# Recognition of a UPF0033 domain-containing protein by a nanobody

The target is a UPF0033 domain-containing protein from Methanomicrobiales.

Target sequence: MTKLELNVCGRSCPIPVLETRKKIREMAIGDELLIIVEYPPSKDNIIRFILRERHELCQIQEIDGKYHILIRKNGEINEPKISGFD

Starting nanobody, numbered sequentially along the chain: QVQLQESGGGLVQAGDSLRLSCTTSGSSFIYLNMGWFRQAPGEEREFGASIEFDDITNYADSVKGRFTISRDNAKNTVYLQMNSLKAEDTAVYYCAASTTGRALSEGDYKYWGQGTQVTVSS

Predicted complex (target, then binder):
Amino acid sequence: MTKLELNVCGRSCPIPVLETRKKIREMAIGDELLIIVEYPPSKDNIIRFILRERHELCQIQEIDGKYHILIRKNGEINEPKISGFD
Amino acid sequence: QVQLQESGGGLVQAGDSLRLSCTTSGSSFIYLNMGWFRQAPGEEREFGASIEFDDITNYADSVKGRFTISRDNAKNTVYLQMNSLKAEDTAVYYCAASTTGRALSEGDYKYWGQGTQVTVSS
């Protein structure tokens, strides 16, 4: 398990979510990422992205006007195949 | 970090309706996937219904069409409306919460309430 950090303070939408996606792609399953963000809409977008991608939301803290979002990368969820191009 | 409290259980007649409530405290409710599970005497705990943070709902076949899960983010509460109750619905009903986006099975839920008894007499 590796703990990584990503600070996206001062970045405007959609960059915080895009940087989060890029960082998660570099991570192994079970690795943790601490995301630091100050803009509340970016915080919400990051968290919703994490949940839609089926990763784990471990903790959310607000420290000195910044949000600290700790997540853990989960593996992909395998769904039953539907015939055809699925 | 997430605490769950069920309420609304009781003894009812077959055919009756009952509404269970589950109030959360601790972490932000709006990001939680919430579920209801039940355990009849001598059986394994089974999935009943779930509602995801984005309001996507899932139901077990045994309750589909009779049970409705909903959430009220302003009250940090999830509900299970149970209609057309049958004797086989008798069980302890557990509220559960997941901080993972993988709310597909019992193992995806980290936080559990103590349960509320629902007894349906015929």
């Amino acid at each position: 398990m590796t703990k990584l950090e990503l600070n996206v303070c001062g970045r405007s939408c959609p960059i915080p979510v895009l940087e989060t996606r890029k960082k998660i792609r570099e991570m192994a399953i079970g690795d943790e990422l601490l995301i630091i963000v100050e803009y509340p809409p970016s915080k919400d977008n990051i968290i919703r992205f994490i949940l839609r991608e089926r990763h784990e939301l471990c903790q959310i803290q607000e420290i000195d006007g910044k949000y600290h979002i700790l997540i853990r990368k989960n593996g992909e969820i395998n769904e039953p195949k539907i015939s055809g191009f699925d | 970090q997430v605490q769950l409290q069920e309420s609304g259980g009781g003894l009812v007649q077959a055919g009756d309706s009952l509404r269970l409530s589950c109030t959360t405290s601790g972490s932000s409710f709006i990001y939680l996937n919430m579920g209801w599970f039940r355990q009849a005497p001598g059986e394994e705990r089974e999935f009943g219904a779930s509602i995801e943070f984005d309001d996507i709902t899932n139901y077990a076949d045994s309750v589909k069409g009779r049970f409705t899960i909903s959430r009220d983010n302003a009250k940090n509460t999830v509900y299970l409306q149970m209609n057309s109750l049958k004797a086989e619905d008798t069980a302890v009903y557990y509220c559960a919460a997941s901080t993972t986006g993988r709310a597909l099975s019992e193992g995806d839920y980290k936080y559990w309430g103590q349960g509320t008894q629902v007894t349906v007499s015929s």

All structures and outcomes described here are computed predictions, not experimental measurements.

## CDR1 at the helix and CDR3 at the loops

The first variant combines Y31W in the binder's CDR1 with S105Y in CDR3, and predicted affinity is essentially unchanged. Binder Tyr31 hydrogen-bonds to the target's Asp44 and lies against Ile47, Leu51 and Ile60, a hydrophobic patch formed by helix and strand. Tryptophan gives up that bond and the Ile60 contact but spreads over target Asp44, Ile47, Arg48, Leu51 and Leu57. The new Tyr105, unlike the serine, meets target Pro80 and bonds to its backbone, while binder Thr100 and Arg102 lose hold of target Asn74. Gains and losses may cancel, and the starting design remains the baseline.

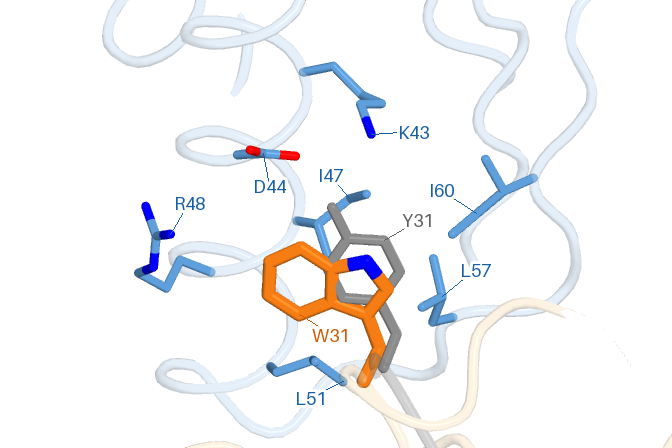
Y31W among target Asp44, Ile47, Leu51 and Leu57, with the old side chain gray, the new one orange and target residues blue. Dashes in these pictures mark polar contacts in a single prediction; the text counts only contacts that most of the models share.

R102K alone, in CDR3, lowers predicted affinity. The binder's arginine rests against Arg54, Asn74 and Ile77 in the target's loops, whereas the lysine variant cannot be placed reliably. Since the charge is preserved, the broad, flat guanidinium group of arginine is probably what suits this surface.

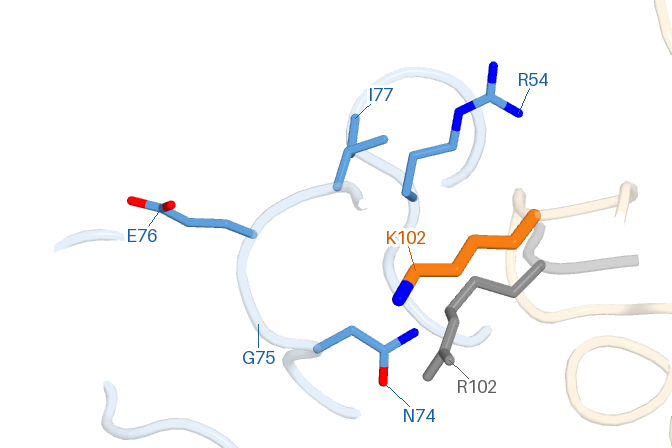
R102K beside target Arg54, Asn74 and Ile77.

With Y31I and G101Y together, predicted affinity is much lower, and no dependable binding mode emerges. Isoleucine cannot reproduce the tyrosine's hydrogen bond to target Asp44. In the baseline, the backbone of binder Gly101 bonds to target Arg54 and His55, a close approach that may leave little room for a ring. Either substitution could be responsible.

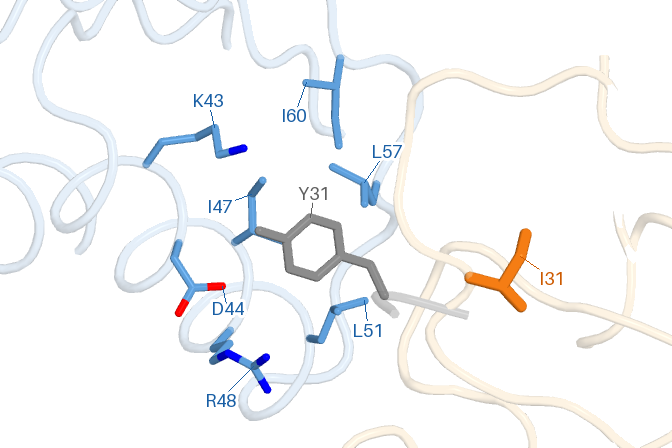
Y31I, laid onto the baseline pose, near target Asp44, Ile47, Leu51 and Ile60.

Pairing Y31F with D54N in CDR2 also gives much lower predicted affinity. Phenylalanine keeps the ring but lacks the hydroxyl that can bond to target Asp44. Binder Asp54 only grazes target Arg52, although neutralizing it could weaken attraction to that basic part of the helix. The variant's placement is too uncertain to distinguish these explanations.

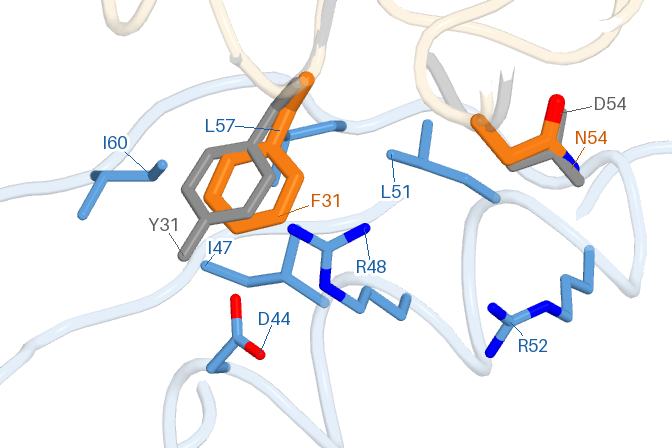
Y31F and D54N, laid onto the baseline pose, with target Asp44, Arg48, Leu51 and Arg52.

## CDR2 and the target's arginines

The next variant carries F53W, T100N, G101E and R102Y, and its predicted affinity is far below the baseline's. Before the change, binder Phe53 lies across target Arg48, Leu51 and Arg52, and binder Thr100 touches target Glu56 and bonds to Asn74. The loop contacts of binder Gly101 and Arg102 are put at risk as well. No credible complex results, and the loss cannot be assigned to one position.

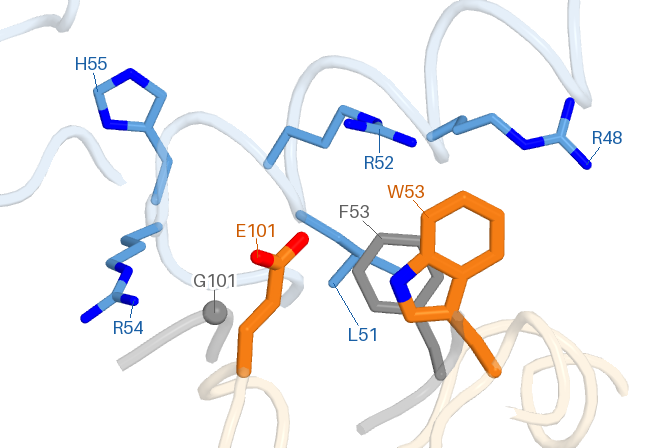
F53W and G101E near target Arg48, Leu51, Arg52, Arg54 and His55.

Predicted affinity is lower for the combination of E52D, F53D, D54T and R102K. Binder Glu52 forms a salt bridge with target Arg54 that a shorter aspartate might not span, and an aspartate at binder position 53 offers the helix no aromatic face. The new contacts are unresolved, and R102K is already unfavorable alone, so the variant says little about CDR2 itself.

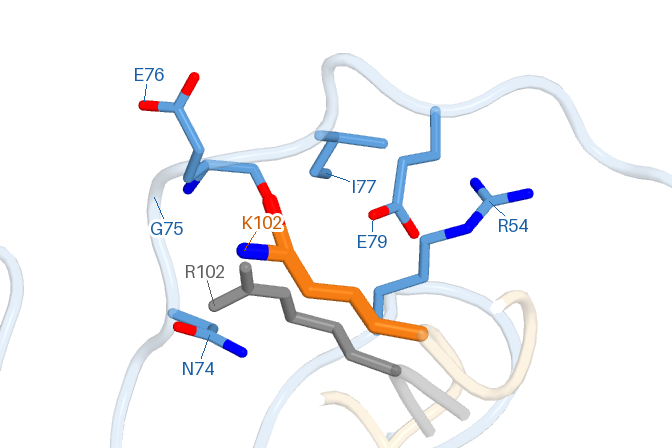
R102K with target Arg54, Asn74, Ile77 and Glu79.

Y31F with E52R lowers predicted affinity sharply. Besides removing the tyrosine hydroxyl, it replaces the acidic partner of target Arg54 with another positive charge. Repulsion is a plausible contributor, though there is no trustworthy pose in which to see it.

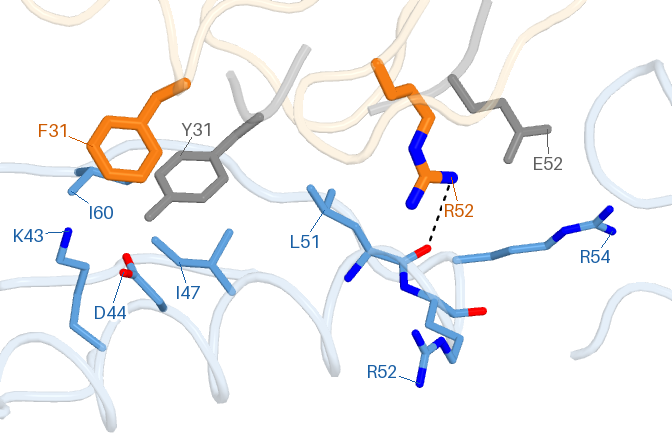
Y31F and E52R with target Asp44, Leu51, Arg52 and Arg54.

## The hydrophobic patch and the C-terminal tail

On its own, Y31L makes predicted affinity much lower. The tyrosine's hydrogen bond and packing give way to a complex with no well-defined arrangement. Hydrophobicity alone therefore seems insufficient at binder position 31. The site appears to need a large ring that either bonds to target Asp44, as tyrosine does, or covers more of the helix, as tryptophan does.

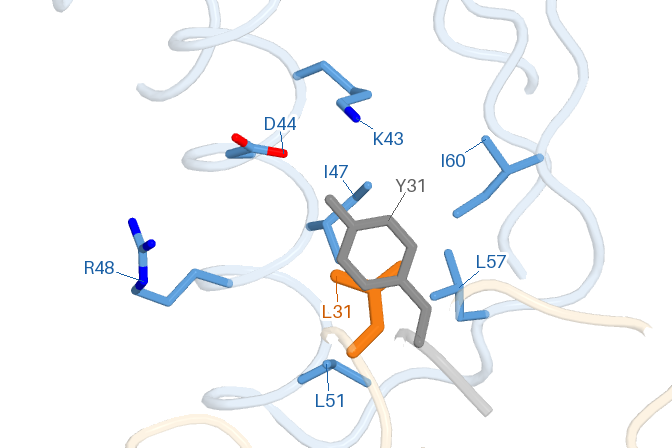
Y31L facing target Asp44, Ile47, Leu51 and Ile60.

S28N, Y31W, L104Q and S105Y, introduced together into the starting design, raise predicted affinity. In CDR1, Asn28 reaches target Ile60 where serine has no lasting contact, and Trp31 covers the hydrophobic patch along with target Asp44 and Arg48. In CDR3, the contact of Leu104 with target Ile77 gives way to Gln104 lying against target Lys81 and Phe85, with a main-chain hydrogen bond to Ile82. Binder Tyr105 settles against Ile77, Glu79, Pro80 and Lys81 of the same C-terminal tail.

Binder Phe37, Asn58 and Gly107 also engage the tail, while Phe53 loses target Arg52 and Gly101 loses its bond to target His55. Because Y31W and S105Y are neutral as a pair, the gain seems to require S28N, L104Q or both, perhaps through this wider hold on the tail. The variant becomes the baseline.

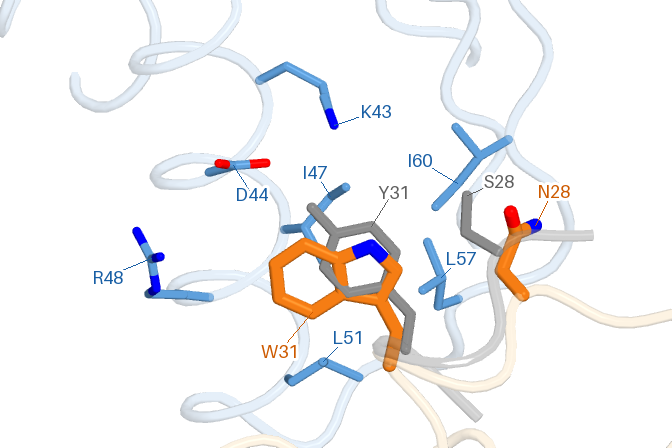
Y31W and S28N with target Asp44, Ile47, Leu51, Leu57 and Ile60.

Lengthening a CDR3 acid by D108E lowers predicted affinity. Aspartate and glutamate both merely brush target Ile77, so the extra reach finds no new partner. Binder Thr99 gains a bond to the backbone of target Leu57, but framework Phe37 loses target Ile82, and framework Phe47 loses both Ile82 and Phe85. Looser packing around the tail may explain the decline.

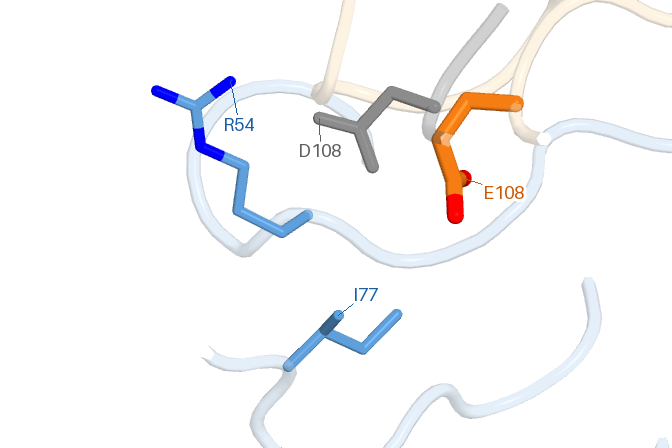
D108E near target Arg54 and Ile77.

A variant with F53T, T99G, R102K and Y105Q has far lower predicted affinity. It removes two binder rings, one against target Arg48 and Leu51 and one against the tail. Binder Thr99 pairs its main chain with target Leu57, and glycine could make that segment too flexible. With the binder's position undetermined, these remain possible causes.

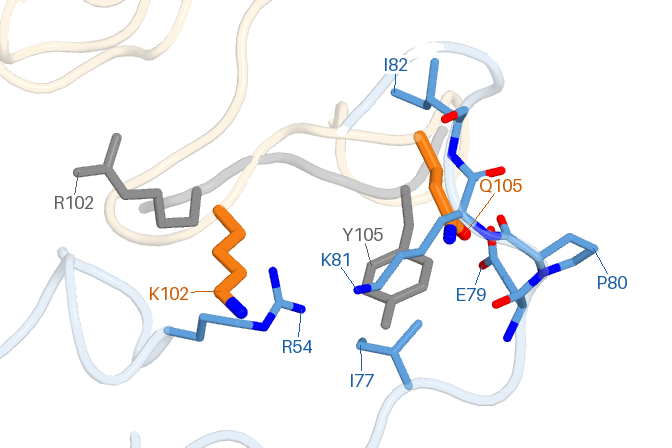
Y105Q and R102K, laid onto the baseline pose, near target Arg54, Ile77, Pro80 and Lys81.

## CDR3 between target Arg54 and the tail

When E52D accompanies D108E, predicted affinity is higher. Binder Glu52, which in this baseline only skims target Phe85, becomes an aspartate with no persistent contact. Binder Glu108 now forms a salt bridge with target Arg54, in place of the aspartate's marginal contact with Ile77. Binder Gln104 also leans on that arginine, and Thr99 bonds to target Glu56. As D108E alone is unfavorable, the shorter acid at position 52 may let CDR3 settle where the bridge can form. Both substitutions enter the baseline.

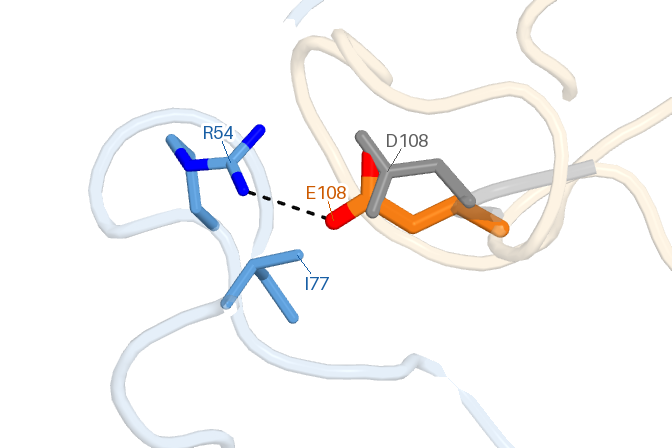
D108E shown with target Arg54 and Ile77.

Restoring four starting residues through W31Y, Q104L, Y105S and E108D lowers predicted affinity. Binder Tyr31 recovers its bond to target Asp44, and CDR2 gains contacts with target Arg48 and Arg52. In CDR3, however, Leu104 retains only target Phe85, losing the hydrogen bonds to Lys81 and Ile82. Ser105 hardly reaches the tail, and Asp108 makes no bridge to target Arg54. These CDR3 losses apparently outweigh the gains at the helix.

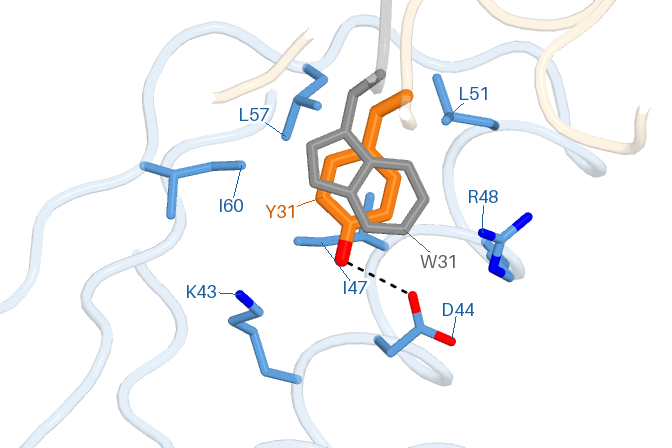
W31Y against target Asp44, Ile47, Leu51, Leu57 and Ile60.

For G101F with Y105E, predicted affinity is much lower, and the modelled complex is unreliable. Phenylalanine adds bulk where the binder's glycine passes close to target Leu51, Arg54 and His55. Glutamate replaces a ring lying along the tail with a negative charge near target Glu79. Crowding, lost packing and repulsion could each contribute.

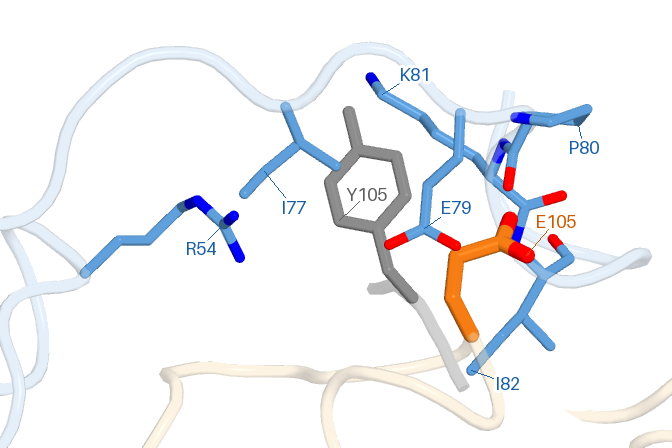
Y105E, laid onto the baseline pose, beside target Ile77, Glu79, Pro80 and Lys81.

The single CDR3 substitution Y109V lowers predicted affinity greatly. Binder Tyr109 rests on target Ile82, while valine holds no steady contact. The binder shifts, its Phe47 also loses Ile82, and its Thr99 releases target Glu56, which pairs with binder Lys110 instead. Binder Arg102 trades proximity to target Arg52 for another like charge, Arg54. The tyrosine thus seems to support the binder's orientation as well as its own contact.

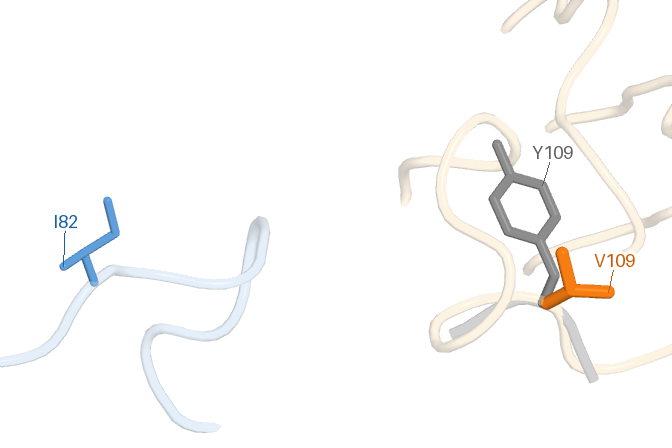
Y109V next to target Ile82.

## CDR1, the helix and the neighboring strand

Combining W31Y with G101T leaves predicted affinity much lower. The broad contact of tryptophan with the target's helix and Leu57 is given up, and the new arrangement cannot be established. Tyrosine is workable at this position in other designs, which casts suspicion on the branched threonine near target Arg54 and His55, but the pair does not isolate it.

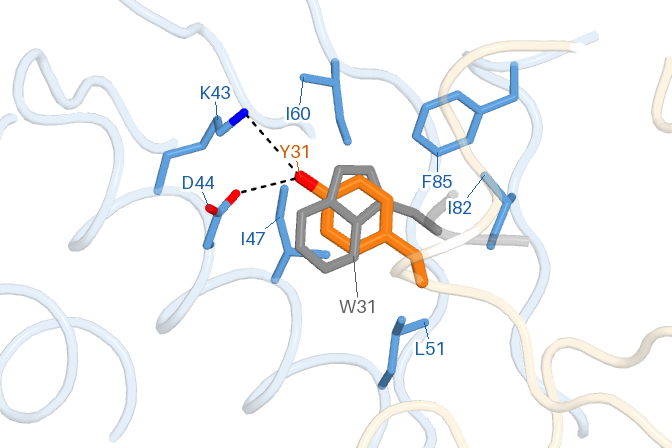
W31Y with target Asp44, Ile47, Leu51, Ile82 and Phe85.

W31Y, D55G, Q104L and Y105S together give far lower predicted affinity. Binder Tyr31 again bonds to target Asp44, but Leu104 keeps only target Phe85, Ser105 leaves the tail, and binder Phe47 loses target Ile82. New salt bridges to target Arg48 and Glu56 and added packing against Arg52 do not compensate. Binder position 55 has no stable contact as either residue, so the contacts cannot reveal its share of the loss.

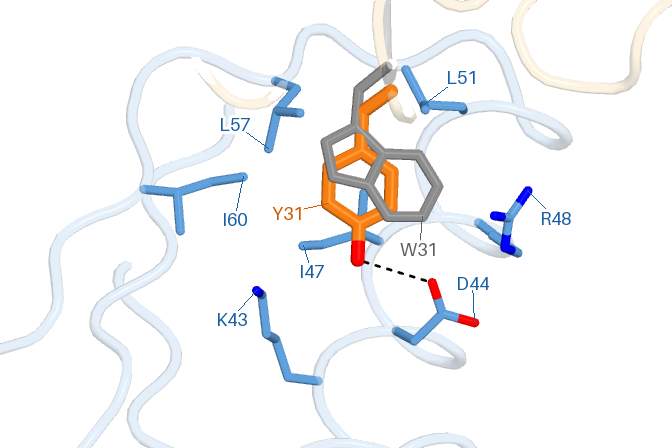
W31Y among target Asp44, Ile47, Arg48, Leu51 and Ile60.

With N28I and G101P, predicted affinity is much lower, and no convincing pose is found. Isoleucine replaces an asparagine that touches target Ile60. Proline restricts the backbone and has no amide hydrogen, so it could distort CDR3 beside target His55, although the two effects cannot be separated.

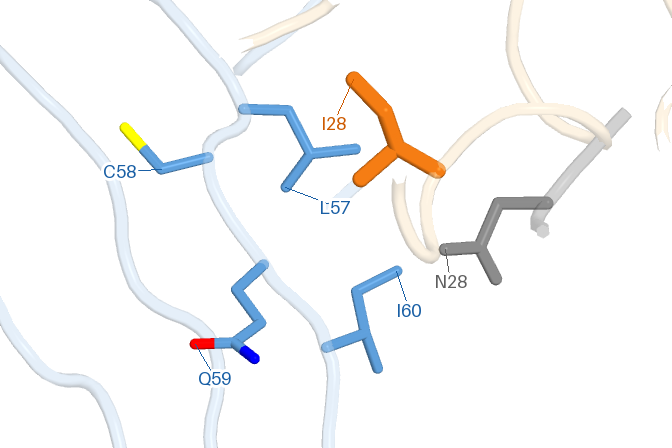
N28I beside target Leu57, Cys58, Gln59 and Ile60.

N33D, a single substitution in CDR1, raises predicted affinity. Neither asparagine nor aspartate makes a lasting contact with the target, and the contact gained lies elsewhere, between binder Phe53 and target Arg52. Added negative charge may complement the target's arginines or adjust the neighboring binder loops, but direct contacts do not explain the result. The substitution is kept.

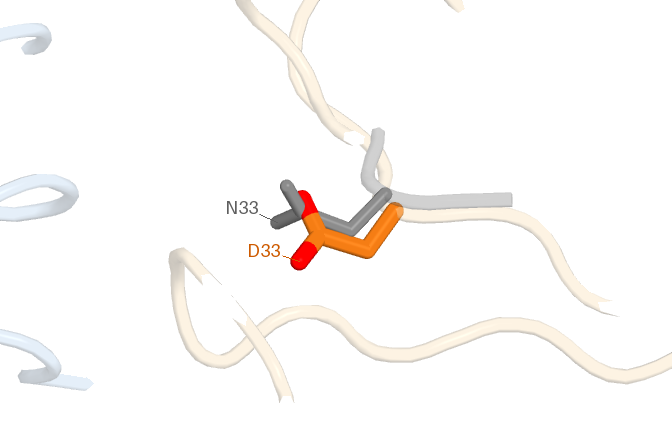
N33D, with no target residue close enough to be drawn.

## The assembled interface

The best design carries S28N, Y31W, N33D, E52D, L104Q, S105Y and D108E, and its predicted affinity is much higher than that of the starting nanobody. Its interface is modelled with confidence.

Final sequence: QVQLQESGGGLVQAGDSLRLSCTTSGSNFIWLDMGWFRQAPGEEREFGASIDFDDITNYADSVKGRFTISRDNAKNTVYLQMNSLKAEDTAVYYCAASTTGRAQYEGEYKYWGQGTQVTVSS

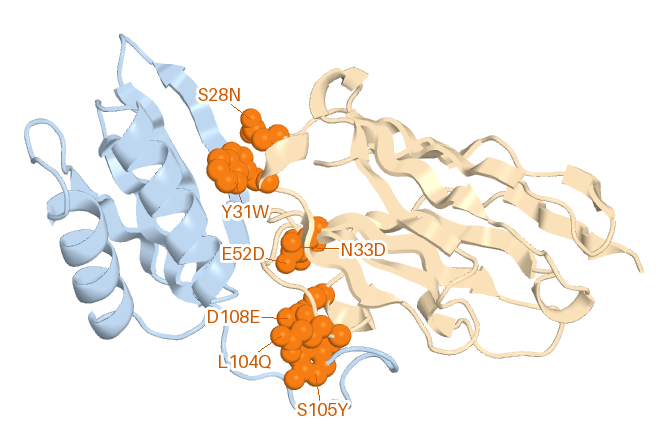
The whole final complex, with the target pale blue, the binder pale orange and side chains that differ from the start as orange spheres.

The predictions favor a binder that holds the target's helix, strand and C-terminal tail together. At the hydrophobic patch they favor tryptophan or tyrosine at binder position 31, flanked in the best design by Asn28 on target Ile60 and Phe53 on target Leu51 and Arg52. At the tail they favor a polar glutamine at binder position 104 and tyrosines at 105 and 109, with framework Phe37 and Phe47 helping to enclose target Ile82.

Between these regions, binder Thr99 and Gly101 pair their main chains with target Leu57 and His55, and Thr100 bonds to target Asn74. The target's arginines are met by binder acids: Asp54 pairs with target Arg52, and Glu108 with target Arg54. That glutamate is favored in the company of binder Asp52, and binder Asp33 helps without a steady contact of its own.

The predictions argue most directly against leucine at binder position 31, lysine at 102 and valine at 109, each unfavorable alone. Evidence from combined substitutions also discourages isoleucine or phenylalanine at 31, a positive charge at 52, loss of the rings at 53 and 105, and every tested replacement of Gly101.